Mutating a nanobody against an HTH cro/C1-type protein

The target is an HTH cro/C1-type domain-containing protein from Gammaproteobacteria.

Target sequence: MLNKRFSERLNKELDNIGVPEATAERIEILSKLIKIPKFKAEALLNGITSPDEAVLKTLAQELEVNADWLIGKSDSKSGAH

Starting nanobody, numbered sequentially like the target: QVQLVESGGGMVQPGGSLRLSCAASGFLVSDHRMSWVRRAPGKGPEWVSVILALSDFTSYADSVEGRFTISRDNAKNTLYLQMNSLKPEDTALYYCARGMGRGRNLGSGYWGQGTQVTVSS

The predicted pose of the binder on its target:
């Protein structure tokens, strides 16, 4: 449940910054963006896994959203502004 | 306070180049997602490009991909947009923005006044 909400929010925020929708490109870009192997980036994008604390902090900062919102623990996107 | 001041616009012939600058004060451009947005005559705002704070990931609207390059100089606290192979449809008022993305962004007070780019024969 949290992994699915996380992946939905992650994919929408990646769309918002212009990351291509093509699966292979998105995986490669995310892998480079947060400095993790492609197979881990793919798992995050597909809702199979949750990010660790360091990855979550990086994503929240780069996407300028609240970390608890991004991981699906909160319905409030506060700090998005 | 946060201020963004765009410059470098002007008139140019099709195929020409311009380099826009955005001087930031009140924050460090290295700490934030920074964007260029443009508004053509009679049209709403169109996202042009973004650069992310940590990864230096850049992204561009399809209409400018391959022709425009976003960059920043952290020492000068300045954002740039290098515009090559300019076309008449690039004619617009160009704004520097903090934290804006591709989707709608309703925030105000994080935009500059804009710099006019006119591409015509």
């Amino acid at each position: 449940m949290l992994n699915k909400r996380f992946s939905e929010r992650l994919n929408k925020e990646l769309d918002n910054i212009g990351v291509p929708e093509a699966t292979a490109e998105r995986i490669e870009i995310l892998s480079k963006l947060i400095k993790i192997p492609k197979f881990k980036a793919e798992a995050l994008l597909n809702g199979i896994t949750s990010p660790d604390e360091a990855v979550l902090k990086t994503l929240a900062q780069e996407l300028e959203v609240n970390a608890d919102w991004l991981i699906g623990k909160s319905d409030s996107k506060s700090g998005a502004h | 306070q946060v201020q963004l001041v765009e410059s470098g616009g002007g008139m140019v012939q099709p195929g020409g180049s311009l380099r826009l600058s955005c001087a930031a004060s009140g924050f460090l451009v290295s700490d934030h997602r920074m964007s260029w947005v443009r508004r053509a005559p009679g049209k709403g705002p169109e996202w042009v490009s973004v650069i992310l704070a940590l990864s230096d990931f850049t992204s561009y609207a399809d209409s400018v991909e391959g022709r425009f390059t976003i960059s920043r100089d952290n020492a000068k606290n300045t954002l740039y947009l290098q515009m090559n192979s300019l076309k008449p449809e690039d004619t617009a008022l160009y704004y520097c923005a903090r934290g804006m993305g591709r989707g709608r962004n309703l925030g105000s007070g994080y935009w500059g006044q804009g710099t006019q780019v006119t591409v015509s024969s």

All structures and binding outcomes here are computed; none was measured.

The first round puts tyrosine in place of both Gly103 and Leu106 in the nanobody's CDR3. Gly103 only grazes target Asn16, and Leu106 has no consistent partner. The double-tyrosine form is predicted to perform better than the starting design and is carried forward. Tyr103 lies against target Asp15 and Asn16, with a backbone hydrogen bond to the latter, while Tyr106 hydrogen-bonds to target Glu13 and rests on Lys77. Either tyrosine may help by broadening the interface.

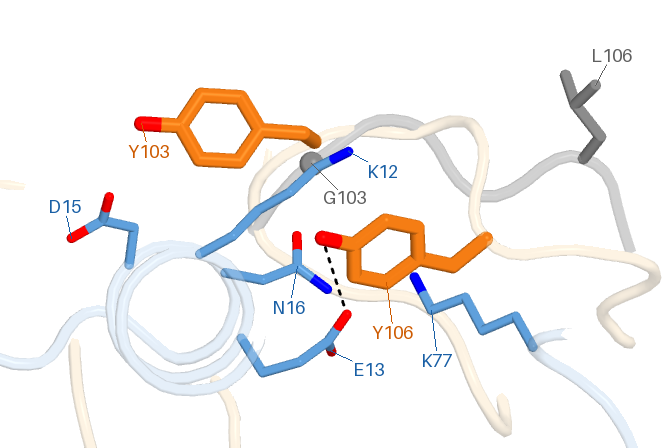
Tyrosines in place of Gly103 and Leu106 near target Glu13, Asp15, Asn16 and Lys77, with old side chains gray, new ones orange and target residues blue. In every panel, a dashed line is a polar contact in that particular model; the text follows the consensus of the predictions, so the two can differ.

Next come histidine in place of Arg33 (CDR1), methionine in place of Ser55 (CDR2) and aspartate in place of Tyr106. Arg33 touches target Ile17 and Glu64, Ser55 hydrogen-bonds to target Glu62, and Tyr106 meets target Glu13 and Lys77. This variant is predicted to perform far worse than the best design so far. No reliable binding arrangement emerges, and the blame cannot be divided.

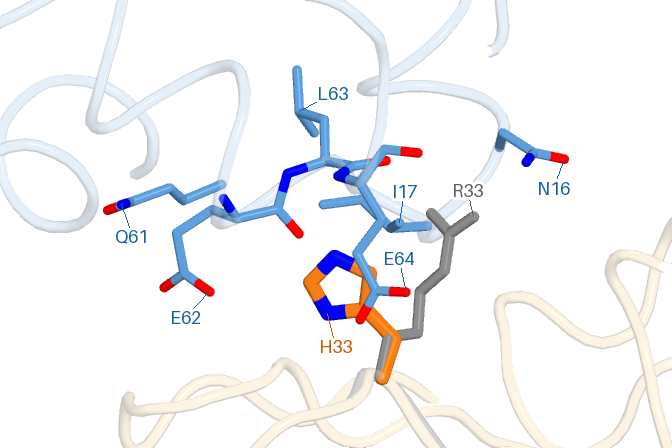
Histidine in place of Arg33, overlaid on the earlier pose, with target Ile17 and Glu64.

Round three tries only aspartate in place of Arg33, the neighbor of target Ile17 and Glu64. The computed result is a large loss in affinity. The complex is uncertain, but a short acidic side chain would plausibly lose the Ile17 contact and repel Glu64.

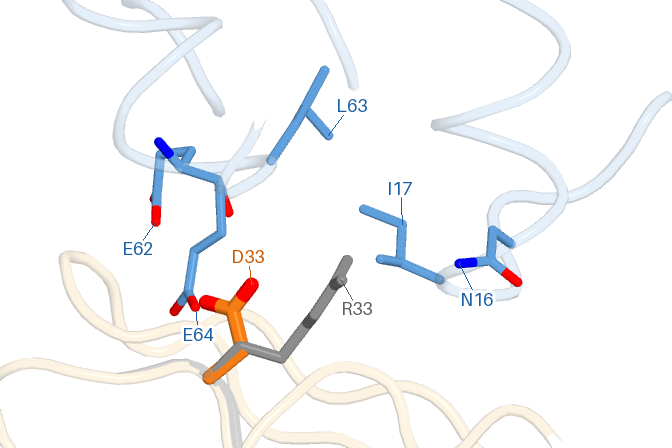
Aspartate in place of Arg33, overlaid on the earlier pose, with target Ile17 and Glu64.

Round four combines lysine in place of Ala53 and leucine in place of Ser59, both in CDR2, with isoleucine in place of Arg102 in CDR3. Ala53 brushes target Glu62, Ser59 hydrogen-bonds to the target backbone at Ile17 and Gly18, and Arg102 holds target Asn16. This form is expected to perform worse than the best design so far. The Lys53 backbone bonds to Glu62 and Ile102 retains the Asn16 contacts, but Leu59 trades hydrogen bonds for packing. That trade may be the cost, along with binder Val50 and Phe57 losing target Ile17.

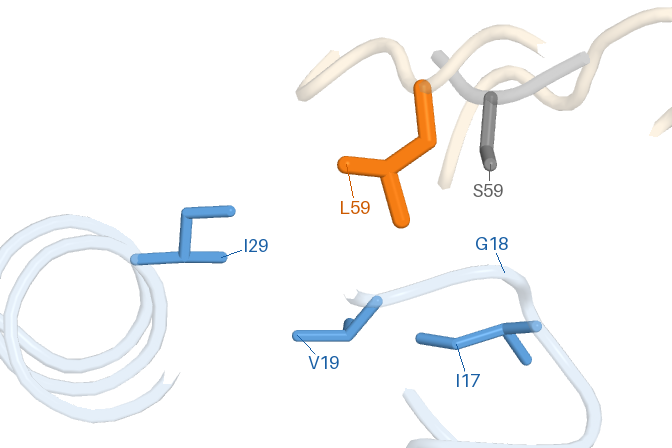
Leucine in place of Ser59, with target Ile17, Gly18 and Val19.

Round five puts tyrosine in place of Val50 and valine in place of Leu54, both in CDR2. Val50 sits against target Ile17, and Leu54 against target Gln61 and Glu62. In the prediction, the variant performs far worse than the best design so far. Its placement is unresolved; tyrosine may be too bulky, or valine too short.

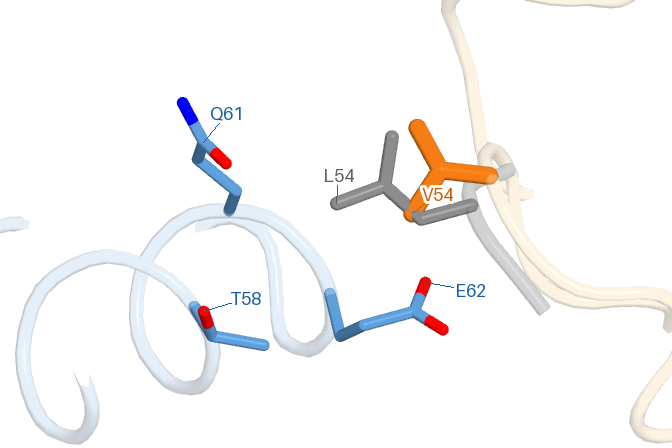
Valine in place of Leu54, overlaid on the earlier pose, with target Thr58, Gln61 and Glu62.

Round six introduces lysine in place of Leu52, a CDR2 residue lying against target Ile17 and Glu62. Modelled affinity falls sharply. No convincing complex forms, which suggests that burying a charge beside Ile17 costs more than any attraction to Glu62 repays.

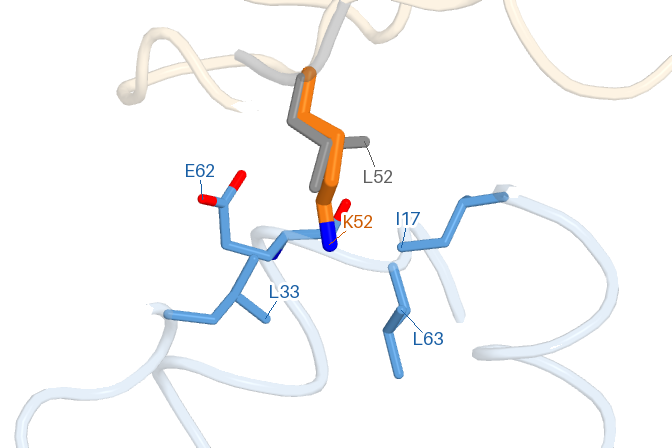
Lysine in place of Leu52, overlaid on the earlier pose, with target Ile17, Leu33 and Glu62.

Round seven pairs arginine in place of Leu52, at that same contact, with glutamine in place of Gly101, a CDR3 residue skimming target Asn16. This form is predicted to fare far worse than the best design so far. It cannot be placed reliably. Charge at position 52 is again a suspect, though glutamine may contribute.

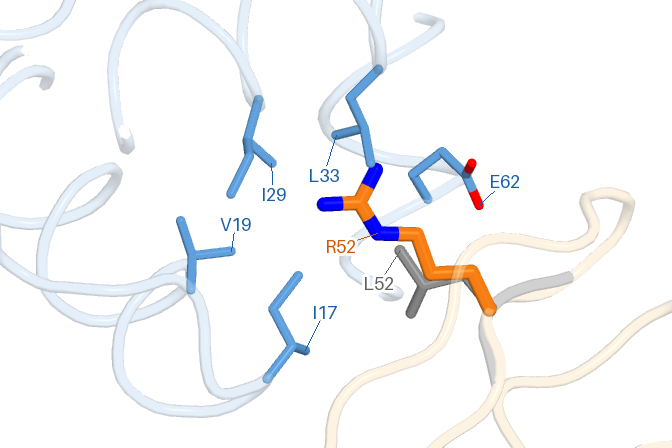
Arginine in place of Leu52, overlaid on the earlier pose, with target Ile17, Leu33 and Glu62.

Round eight brings arginine in place of Leu54 and methionine in place of Phe57 in CDR2. Leu54 contacts target Gln61 and Glu62, while Phe57 covers target Ile17, Val19, Ile29 and Leu33. The variant is computed to perform worse than the best design so far. Arg54 keeps only its packing against Glu62, losing the backbone hydrogen bond, and Met57 reaches only Leu33. Poorer coverage of the hydrophobic patch is one likely cause.

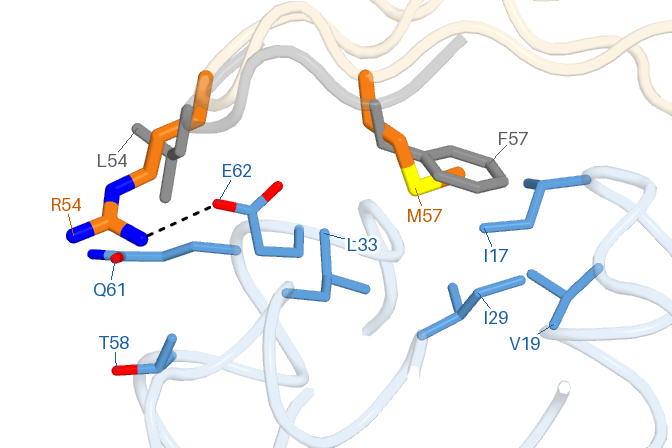
Methionine in place of Phe57 and arginine in place of Leu54, with target Ile17, Val19, Leu33 and Glu62.

Round nine puts aspartate in place of Leu52, tryptophan in place of Phe57 and methionine in place of Ser59. All three original residues meet target Ile17, the serine through a hydrogen bond. The prediction is a large loss in affinity. Without a trustworthy complex, charge and crowding at the hydrophobic patch remain guesses.

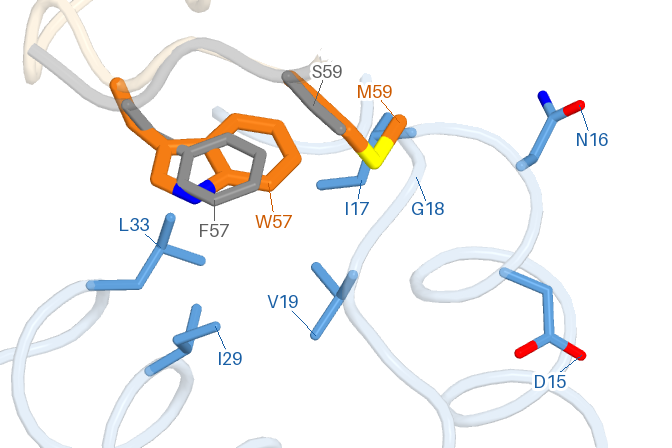
Methionine in place of Ser59 and tryptophan in place of Phe57, overlaid on the earlier pose, with target Ile17, Gly18 and Val19.

Round ten tests asparagine in place of Ser55, which hydrogen-bonds to target Glu62 through both side chain and backbone. The asparagine form is predicted to perform worse than the best design so far. Asn55 keeps the backbone bond, but its side chain engages target Leu33 instead, and binder Ser59 loses its bond to target Ile17. The small hydroxyl seems better matched to the glutamate.

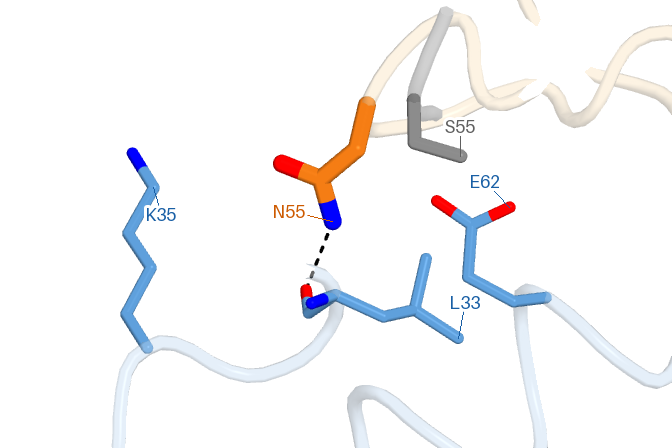
Asparagine in place of Ser55, with target Leu33, Lys35 and Glu62.

Round eleven has glycine in place of Arg33, which touches target Ile17 and Glu64, and asparagine in place of Tyr106, which touches target Glu13 and Lys77. The variant is expected to perform far worse than the best design so far. It finds no dependable orientation, perhaps because both mutations remove contact surface.

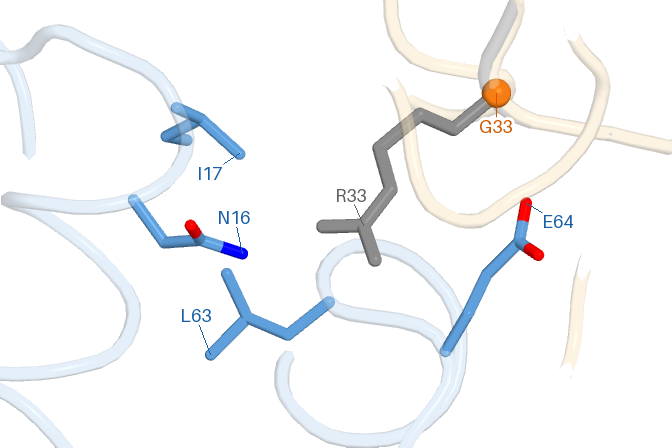
Glycine in place of Arg33, overlaid on the earlier pose, with target Ile17 and Glu64.

Round twelve uses lysine in place of Arg33, beside target Ile17 and Glu64, and tyrosine in place of Phe57, on the hydrophobic patch. The computed result is a gain in affinity, and both are kept. Lys33 hydrogen-bonds to the backbone of target Leu63 and stays against Glu64, which binder His32 now also touches and bonds to. Tyr57 covers target Val19, Ile29 and Leu33, though neither new residue touches Ile17. The added bonds around Glu64 may explain the gain, but neither mutation is tested alone.

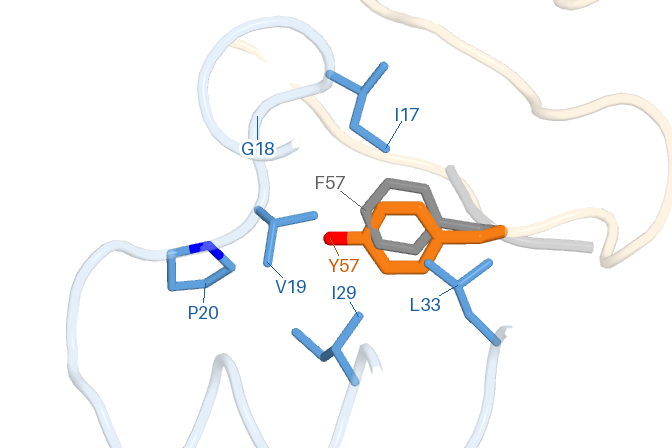
Tyrosine in place of Phe57, with target Ile17, Val19, Ile29 and Leu33.

Round thirteen puts histidine in place of Ser59, which bonds to the target backbone at Ile17 and Gly18. The histidine form is predicted to perform far worse than the best design so far. His59 retains Gly18 but loses the Ile17 bond; binder Val50 also loses Ile17, although binder Lys33 gains it. As with leucine, a larger side chain probably fits poorly against this backbone.

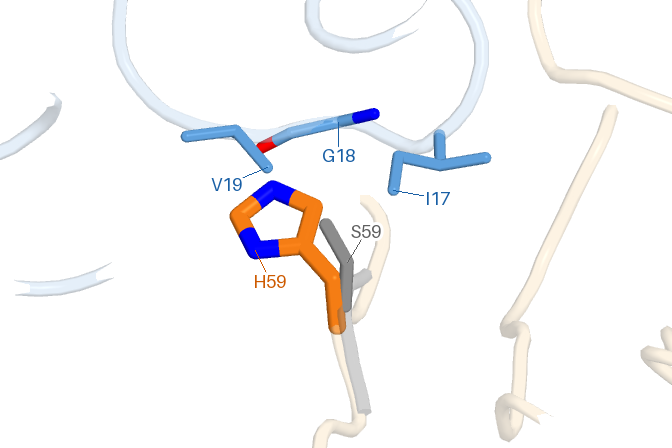
Histidine in place of Ser59, with target Ile17, Gly18 and Val19.

Round fourteen tries tyrosine in place of Gly101, which scarcely reaches target Asn16. The modelled variant performs worse than the best design so far. Tyr101 does settle against Asn16, and binder Arg102 gains target Gly18, but Arg102 loses a bond to Asn16, while binder Leu52 and Leu54 lose target Leu33 and Gln61, respectively. The ring may nudge the whole interface out of position.

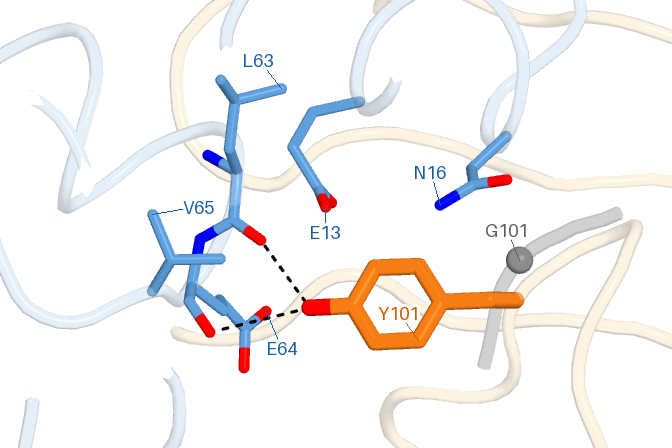
Tyrosine in place of Gly101, with target Glu13, Asn16 and Glu64.

Round fifteen combines tryptophan in place of Leu52, now touching target Ile17, Leu33 and Glu62, with histidine in place of Arg102, the partner of target Asn16. Predicted affinity drops steeply. There is no credible complex to inspect, but tryptophan may overfill the leucine's space.

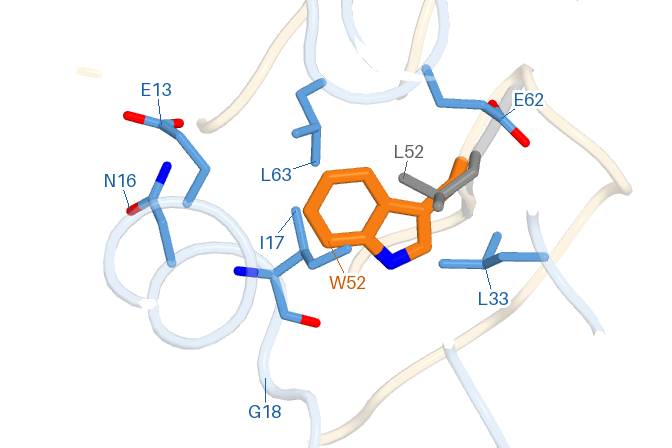
Tryptophan in place of Leu52, overlaid on the earlier pose, with target Ile17, Leu33 and Glu62.

Round sixteen has lysine in place of Arg102, which lies against target Asn16 and bonds to it through the main chain. The lysine form is predicted to perform about on a par with the best design so far, and arginine stays. The same contacts persist, as they do with isoleucine, suggesting that they depend mostly on the backbone.

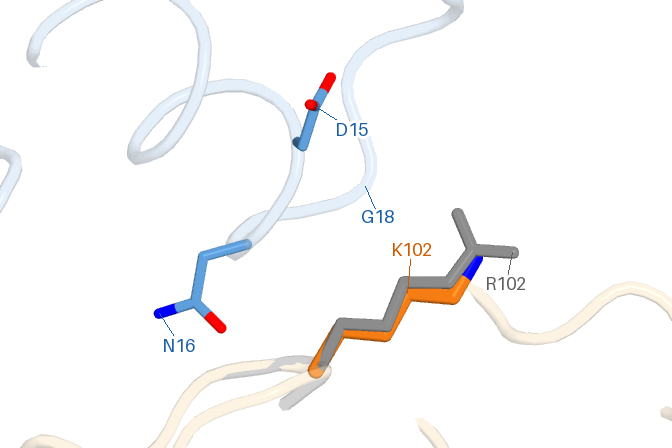
Lysine in place of Arg102, with target Asp15, Asn16 and Gly18.

Round seventeen puts valine in place of Met100, a CDR3 residue with no lasting target contact. The variant is predicted to perform better than the best design so far and replaces it. Val100 has no stable partner either, but binder Arg104 gains contacts with target Lys12 and Asn16, while Tyr103 stops packing against Asn16. The effect looks indirect, with the branched valine perhaps reshaping the loop.

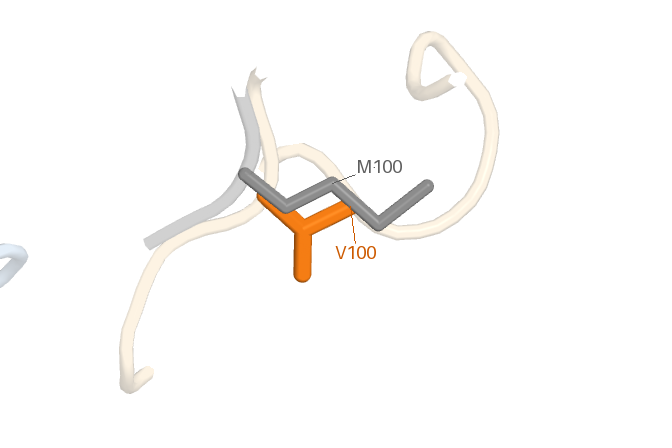
Valine in place of Met100, with no target residue near enough to draw.

Round eighteen brings phenylalanine in place of Val29 (CDR1), glycine in place of Asp56 (CDR2) and serine in place of Arg104 (CDR3). Only Arg104 consistently engages the target, bonding to Lys12 and Asn16 and forming a salt bridge with Glu13, while sitting near the like-charged Lys77. The computed result is a gain in affinity, and all three are kept. Ser104 retains only the backbone bond to Asn16; binder Lys33 gains target Ile17, while binder Ala53 and Asn105 lose hydrogen bonds. These contacts do not readily explain the gain, though relief of repulsion from Lys77 may contribute.

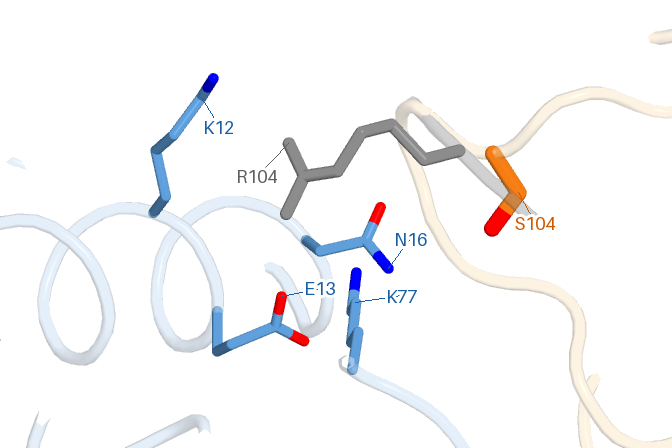
Serine in place of Arg104, with target Lys12, Glu13, Asn16 and Lys77.

That design is the best overall, predicted to be far better than the start: QVQLVESGGGMVQPGGSLRLSCAASGFLFSDHKMSWVRRAPGKGPEWVSVILALSGYTSYADSVEGRFTISRDNAKNTLYLQMNSLKPEDTALYYCARGVGRYSNYGSGYWGQGTQVTVSS

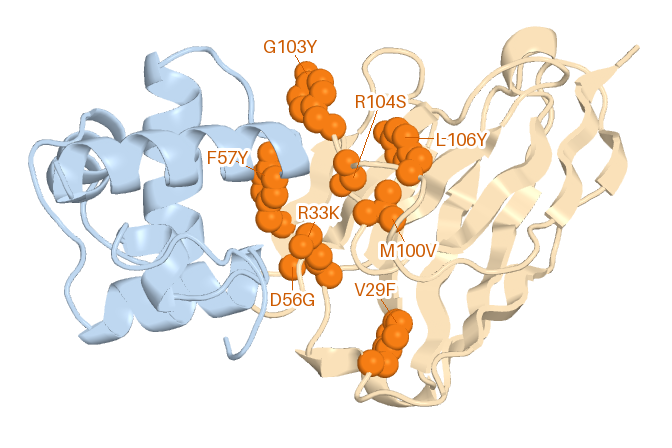
The final complex, with the target pale blue, the nanobody pale orange and side chains that differ from the start as orange spheres.

The predictions favor a binder that covers the target's hydrophobic Ile17, Val19, Ile29 and Leu33 with modest aliphatic side chains at 50 and 52 and an aromatic ring at 57. Around that patch, they favor binder Leu54 against target Gln61 and Glu62, and small serines at 55 and 59 bonding to Glu62 and the Ile17 backbone. A long, positive side chain at binder position 33, alongside His32, suits target Glu64. CDR3 holds target Asn16 through the backbone of residues 102 to 104, with Tyr103 against Asp15 and valine at 100 apparently helping indirectly. The predictions disfavor charge at binder position 52, acid at 33, larger residues at 55 and 59, and a bulky ring at 101, even where the substitute makes new contacts of its own.